# Editing a nanobody against a GIY-YIG nuclease family protein

The surface covered by this nanobody spans a strand, neighbouring helices and both chain ends of its target, a GIY-YIG nuclease family protein from Hyphomicrobiales. It mixes hydrophobic side chains with acidic and basic ones.

Target sequence: MRAFFVYILASHKNGTLYTGVTSDLRRRAFEHREGLSDFTNRHQVKRLVFMEEHATAASAIKREKAIKSWPRQWKIALIEKENPEWFDLYRQLNR

Starting nanobody: EVQLVESGGGVVQPGGSLRLSCVASRITFRPILMAWYRQTPGNQRDWLATIYLRGTTNYADSVKGRFTVSRDNAKNTVYLQMNSLRPEDTALYYCRDNIREYWGQGTLVTVSS

This is the structural model for those sequences.
Amino acid sequence: MRAFFVYILASHKNGTLYTGVTSDLRRRAFEHREGLSDFTNRHQVKRLVFMEEHATAASAIKREKAIKSWPRQWKIALIEKENPEWFDLYRQLNR
Amino acid sequence: EVQLVESGGGVVQPGGSLRLSCVASRITFRPILMAWYRQTPGNQRDWLATIYLRGTTNYADSVKGRFTVSRDNAKNTVYLQMNSLRPEDTALYYCRDNIREYWGQGTLVTVSS
């Protein structure tokens, strides 16, 4: 499979946000939830609230950099377009 | 566990159209993120389009403007409308639940004269 994912984690609804990119979303989501990433563990930022597919790594990295530079309100609007309750998508990965 | 079944593949001439369907069953929660991929012999499965639960869509550049993804949440069904088909669109088409990482079995589309 060739796909790349831009994702956003949150500590809780309206909480601390973290933006990342990966080619293996299930493994990356597991790593964050189990506290294996230094930043997300220190800030309890483990809820997967947004994900977006990209056909190439370059497209995903460009998008990740753009989102990281956005004002917080723009990041929230992106999340809430499809996930207004900030549902934890990671729970679906484990069912 | 979730089961995905694609249908609607077949043989069409260049410039023709097809509508693929993907029905999800054995689910406790409606699929949040459903995607279409395609595979040609000797290559990986390439992402084409995604539709989110509330209807937001995203497309790979290779199909933007020709393919439209849609969903009927009451039927747990996702569709791929393929227009202006070209011989290079010949492939095995898969739907995938991108959250649960489950694949359908695929439906074959052949575009030839």

All structures and binding effects here are predictions, and none of these nanobodies was made or tested. Residues are numbered sequentially along each chain, without an antibody numbering scheme. Each candidate was built from and compared with the reference, meaning the best design up to that point.

## 1. I32->F

I32->F in CDR1 gave a better predicted binder and became the reference. The isoleucine had rested against target L89 and Q92. Phenylalanine kept L89 and reached E82 and N83 in place of Q92, while binder R100 gained a hydrogen bond to the backbone of target R95. The broader ring probably covered this patch more fully.

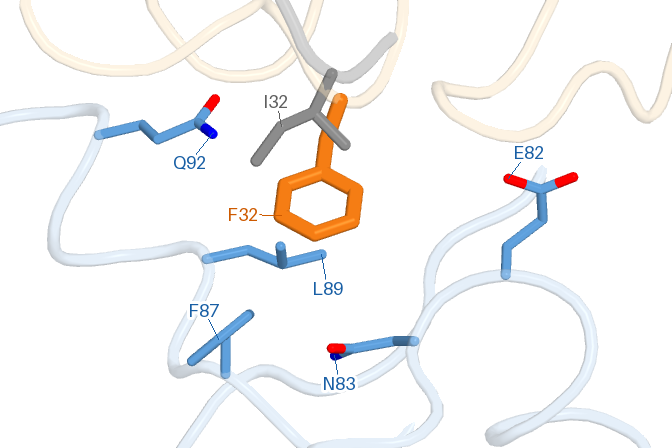
I32->F near target E82, N83, L89 and Q92, with the old side chain gray, the new one orange and target residues blue. Each close-up shows one of several predicted models, with close polar atoms joined by dashes; the description keeps to bonds found in a majority of the models.

## 2. I99->L

With I99->L in CDR3, the candidate was a poorer predicted binder and was dropped. Both side chains touched target M51 and L93, but leucine traded L89 for Q92. Despite some new contacts elsewhere, the framework lost its backbone hydrogen bond and salt bridge to target R2. Isoleucine's branching may fit this hydrophobic patch better.

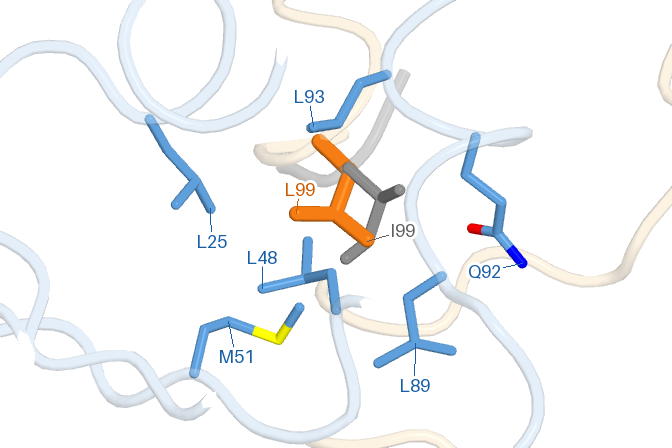
I99->L among target M51, L89, Q92 and L93.

## 3. E101->K

E101->K, also in CDR3, made a far poorer predicted binder, so the reference stood. The glutamate had formed a salt bridge with R26 on a target helix, and the lysine candidate could not be placed reliably on the target. Putting a positive charge beside that arginine likely turned attraction into repulsion.

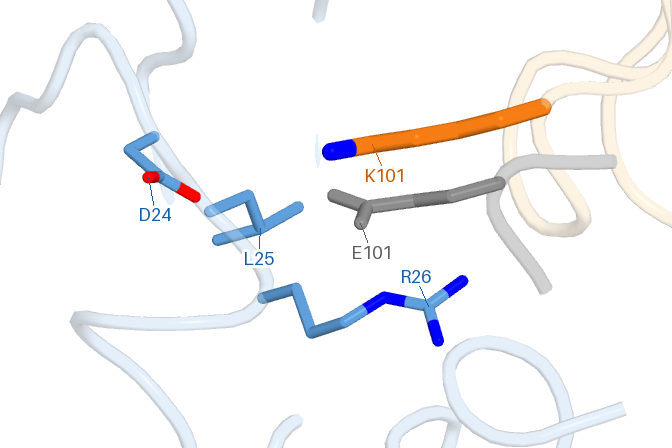
E101->K beside target D24, L25 and R26.

## 4. N98->D

The CDR3 edit N98->D yielded a far poorer predicted binder and was discarded. Asparagine had hydrogen-bonded to E53 on the target strand, whereas with aspartate no dependable binding arrangement emerged. Aspartate is similar in size, but it probably removed a needed donor and set one negative charge against another.

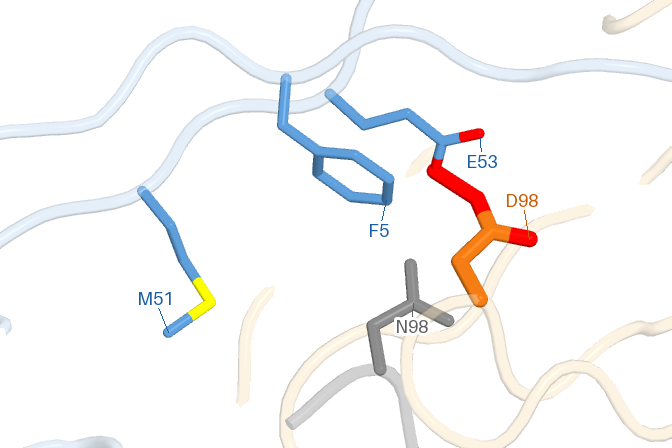
N98->D near target F5, M51 and E53.

## 5. G55->A

G55->A in CDR2 was a poorer predicted binder and was not kept. Glycine's backbone had hydrogen-bonded to target E82, which alanine only grazed. A few contacts formed elsewhere, but framework contacts with target M1 and R2 were lost. The loop may need a backbone shape that glycine adopts more easily.

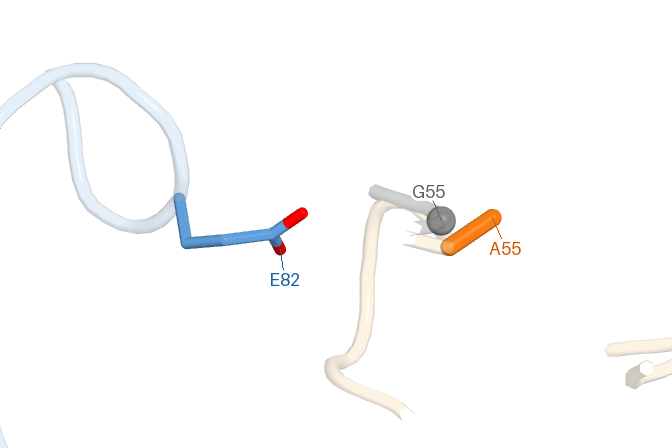
G55->A next to target E82.

## 6. R30->P

A better predicted binder came from R30->P in CDR1, and it took over as the reference. Arginine had made a backbone hydrogen bond to target Q92, while proline had no persistent target contact in this candidate. The contacts do not explain the gain, though proline may have stiffened the loop in a useful shape.

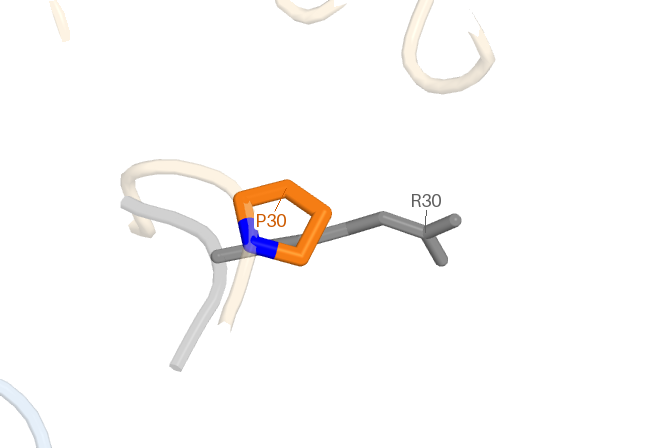
R30->P, with no target residue close enough to be drawn.

## 7. E101->D

Shortening the CDR3 acid with E101->D produced a far poorer predicted binder, and glutamate stayed. Aspartate still touched target R26 but no longer formed the salt bridge, and binder R96 and W103 lost contact with target M1. Taken with the lysine result, this suggests the position needs both negative charge and enough reach.

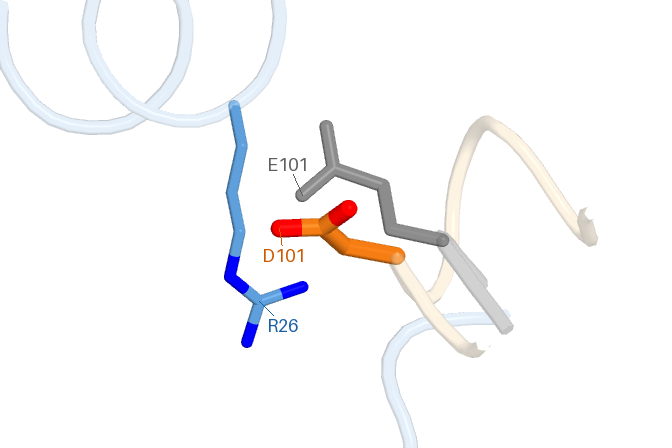
E101->D beside target R26.

## 8. F29->S, L33->V and N98->Q

Together, F29->S and L33->V in CDR1 and N98->Q in CDR3 made a better predicted binder, and all were carried forward. F29 had lacked a stable target contact in the reference, whereas serine hydrogen-bonded to target Q92. Valine preserved leucine's contact with target M51, and glutamine preserved asparagine's hydrogen bond to target E53.

Elsewhere, binder R100 gained a hydrogen bond to the Q92 backbone, I99 exchanged target M51 for Y90, and F32 lost target N83. Because the edits came together, none can be credited alone.

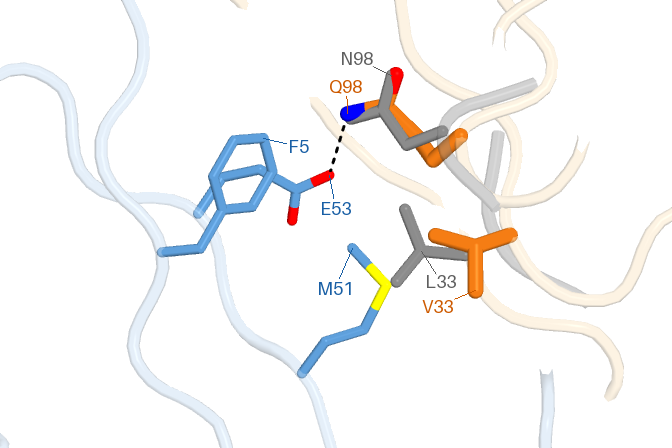
N98->Q and L33->V near target F5, M51 and E53.

## 9. Y52->I

Y52->I in CDR2 left the candidate a far poorer predicted binder, and it went no further. Tyrosine had hydrogen-bonded to the backbone of target M51 while lying against E82. With isoleucine, the nanobody's position on the target was uncertain. Lacking both ring and hydroxyl, isoleucine presumably could not bridge that strand and helix.

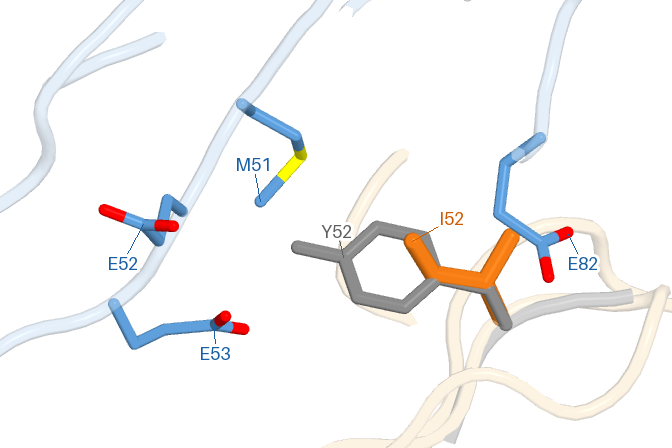
Y52->I, with the variant laid onto the earlier design's pose, near target M51, E52, E53 and E82.

## 10. F32->N

The candidate carrying F32->N in CDR1 was a far poorer predicted binder, so phenylalanine remained. In the reference, F32 lay against target E82 and L89, and the backbones of both F32 and P30 now hydrogen-bonded to target Q92. Asparagine formed hydrogen bonds with E82, but the L89 contact and those Q92 bonds disappeared, as did binder L53's backbone bond to E82. New polar contacts apparently could not replace the ring's hydrophobic cover.

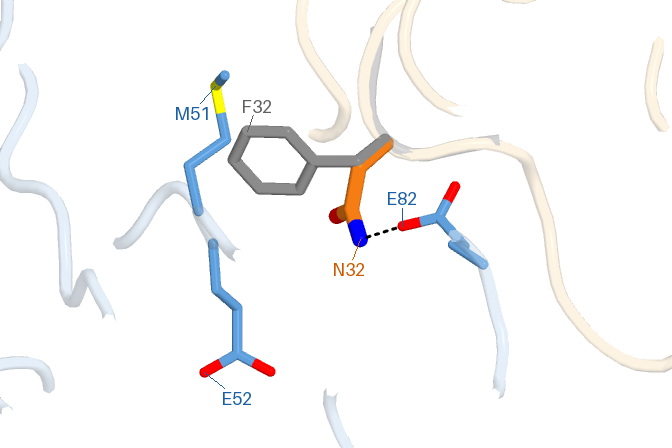
F32->N, with the old binder laid onto the new pose, near target M51, E52 and E82.

## 11. R100->S

R100->S in CDR3 resulted in a far poorer predicted binder and was set aside. Arginine had bonded to target R26 through its own backbone and to the backbone of target Q92 through its side chain. Serine kept only the R26 bond, and binder P30 also lost its bond to Q92, although F32 and I99 gained some packing. Serine was probably too short to span the gap.

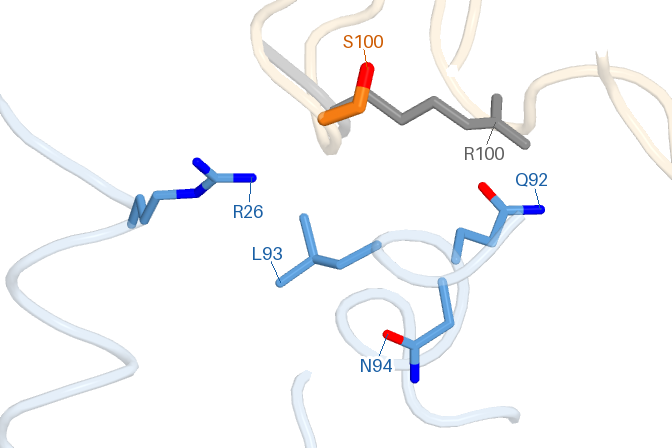
R100->S near target R26, Q92, L93 and N94.

## 12. P31->Y

Swapping a CDR1 proline through P31->Y gave a far poorer predicted binder, leaving the reference unchanged. Proline had only brushed target Q92, and tyrosine found no lasting contact. The flanking binder residues, P30 and F32, both lost their backbone hydrogen bonds to Q92, which suggests that P31 held its neighbours in position.

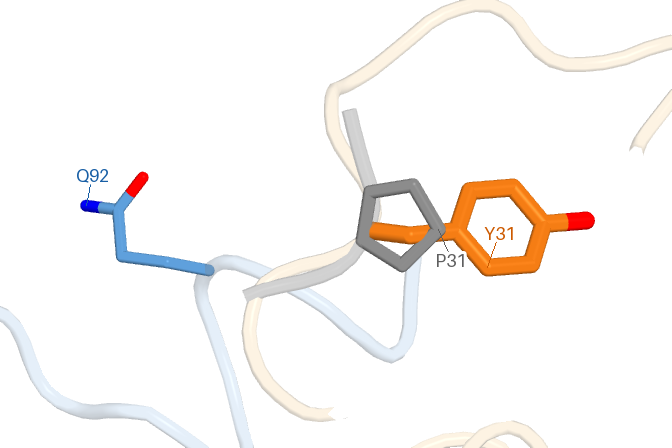
P31->Y near target Q92.

## 13. R96->N

R96->N in CDR3 was a far poorer predicted binder and was not retained. Arginine had lain against target M1, but the shorter asparagine made no consistent target contact. Binder F32 lost its bond to target Q92 and T50 its packing against target E53, while Y37 and I99 gained contacts. These mixed shifts do not fully explain so large a drop.

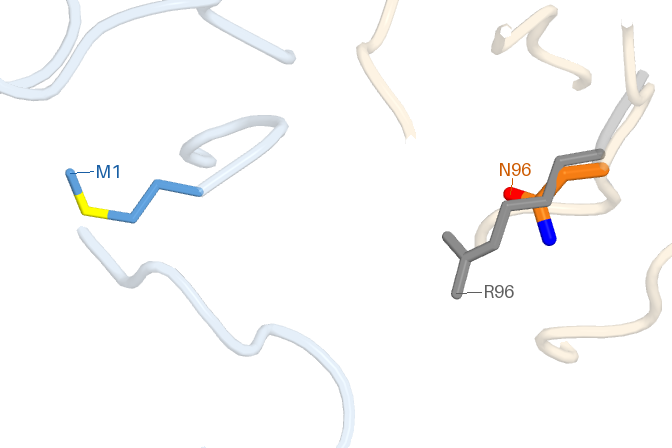
R96->N beside target M1.

## 14. P31->I

With P31->I in CDR1, the result was a far poorer predicted binder, and proline was kept. Isoleucine lost proline's faint contact with target Q92, and the hydrogen bonds to Q92 from binder P30, F32 and R100 vanished too. Since an aromatic and an aliphatic replacement behaved alike, proline's backbone constraint is the likelier reason it suited this position.

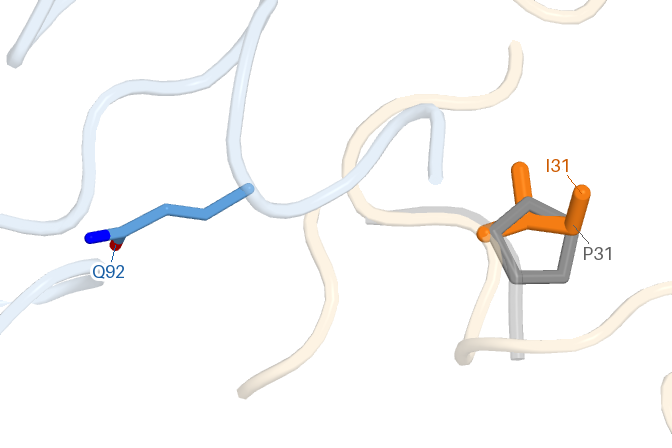
P31->I near target Q92.

## 15. R100->L

The CDR3 edit R100->L led to a far poorer predicted binder and was discarded. Leucine had only marginal contact with target R26 and made neither of arginine's bonds, to R26 or to the Q92 backbone. Binder P30 and F32 also lost their Q92 bonds. Along with the serine result, this points to a need for a long hydrogen-bond donor.

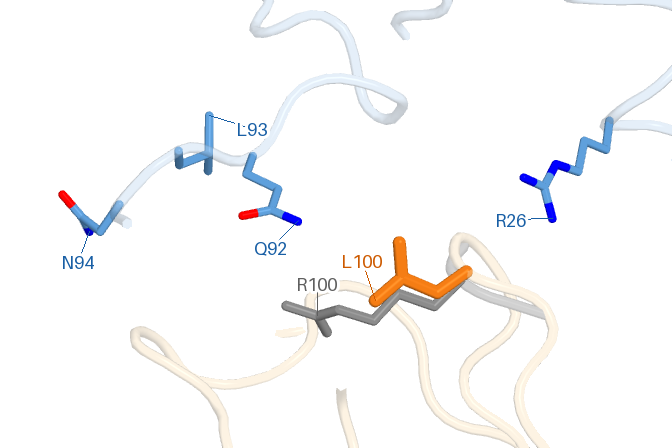
R100->L near target R26, Q92, L93 and N94.

## 16. V33->S

V33->S in CDR1 produced a better predicted binder, which became the reference. Serine retained valine's contact with target M51 and added a hydrogen bond to E53, while binder I99 regained M51. A small hydroxyl side chain seems well suited to a spot where a methionine adjoins an acid.

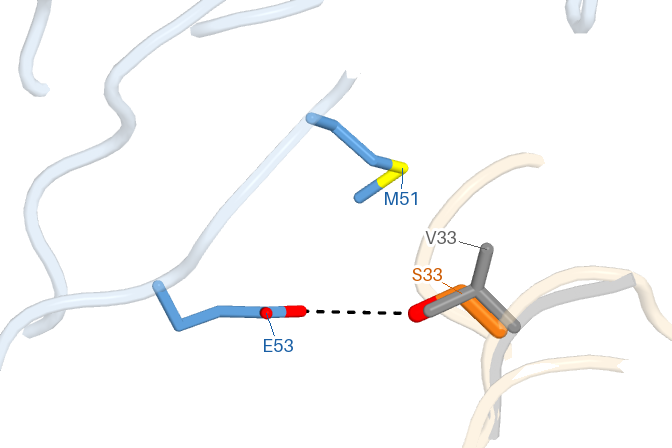
V33->S beside target M51 and E53.

## The resulting design and what the target favors

Candidate 16 was the best overall, a far better predicted binder than the starting nanobody, with a confidently modelled interface. Its net edits were F29->S, R30->P, I32->F, L33->S and N98->Q.

Final nanobody: EVQLVESGGGVVQPGGSLRLSCVASRITSPPFSMAWYRQTPGNQRDWLATIYLRGTTNYADSVKGRFTVSRDNAKNTVYLQMNSLRPEDTALYYCRDQIREYWGQGTLVTVSS

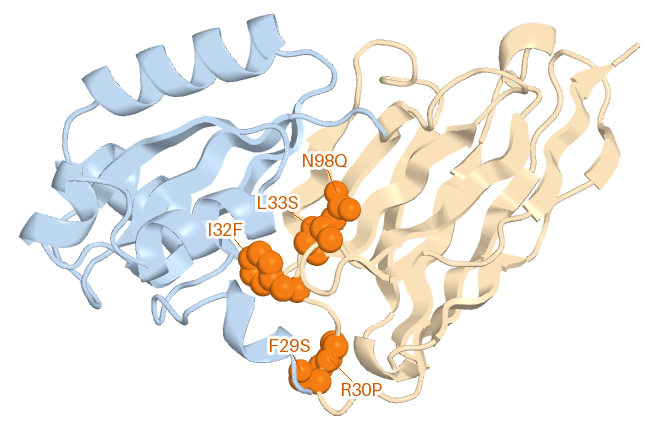
The whole final complex, with the target pale blue, the binder pale orange and side chains that differ from the start as orange spheres.

Around target M51 and E53, the predictions favor neutral hydrogen-bond donors, here binder S33, T50, Y52 and Q98. Against target L89 they favor hydrophobic cover from an aromatic F32 and a branched I99. Target E82 is held largely by the CDR2 backbone, where glycine was preferred at binder position 55.

Target R26 calls for a full-length glutamate at binder position 101. Target Q92 is met by a long arginine at binder position 100 and by CDR1, apparently shaped by P30 and P31. R96 and the framework cover the target's N-terminus.

The predictions argue against placing an acid beside target E53 or a positive charge beside target R26, shortening binder R96, R100 or E101, and removing the rings of F32 or Y52. They also favor keeping P31, even though it hardly meets the target itself.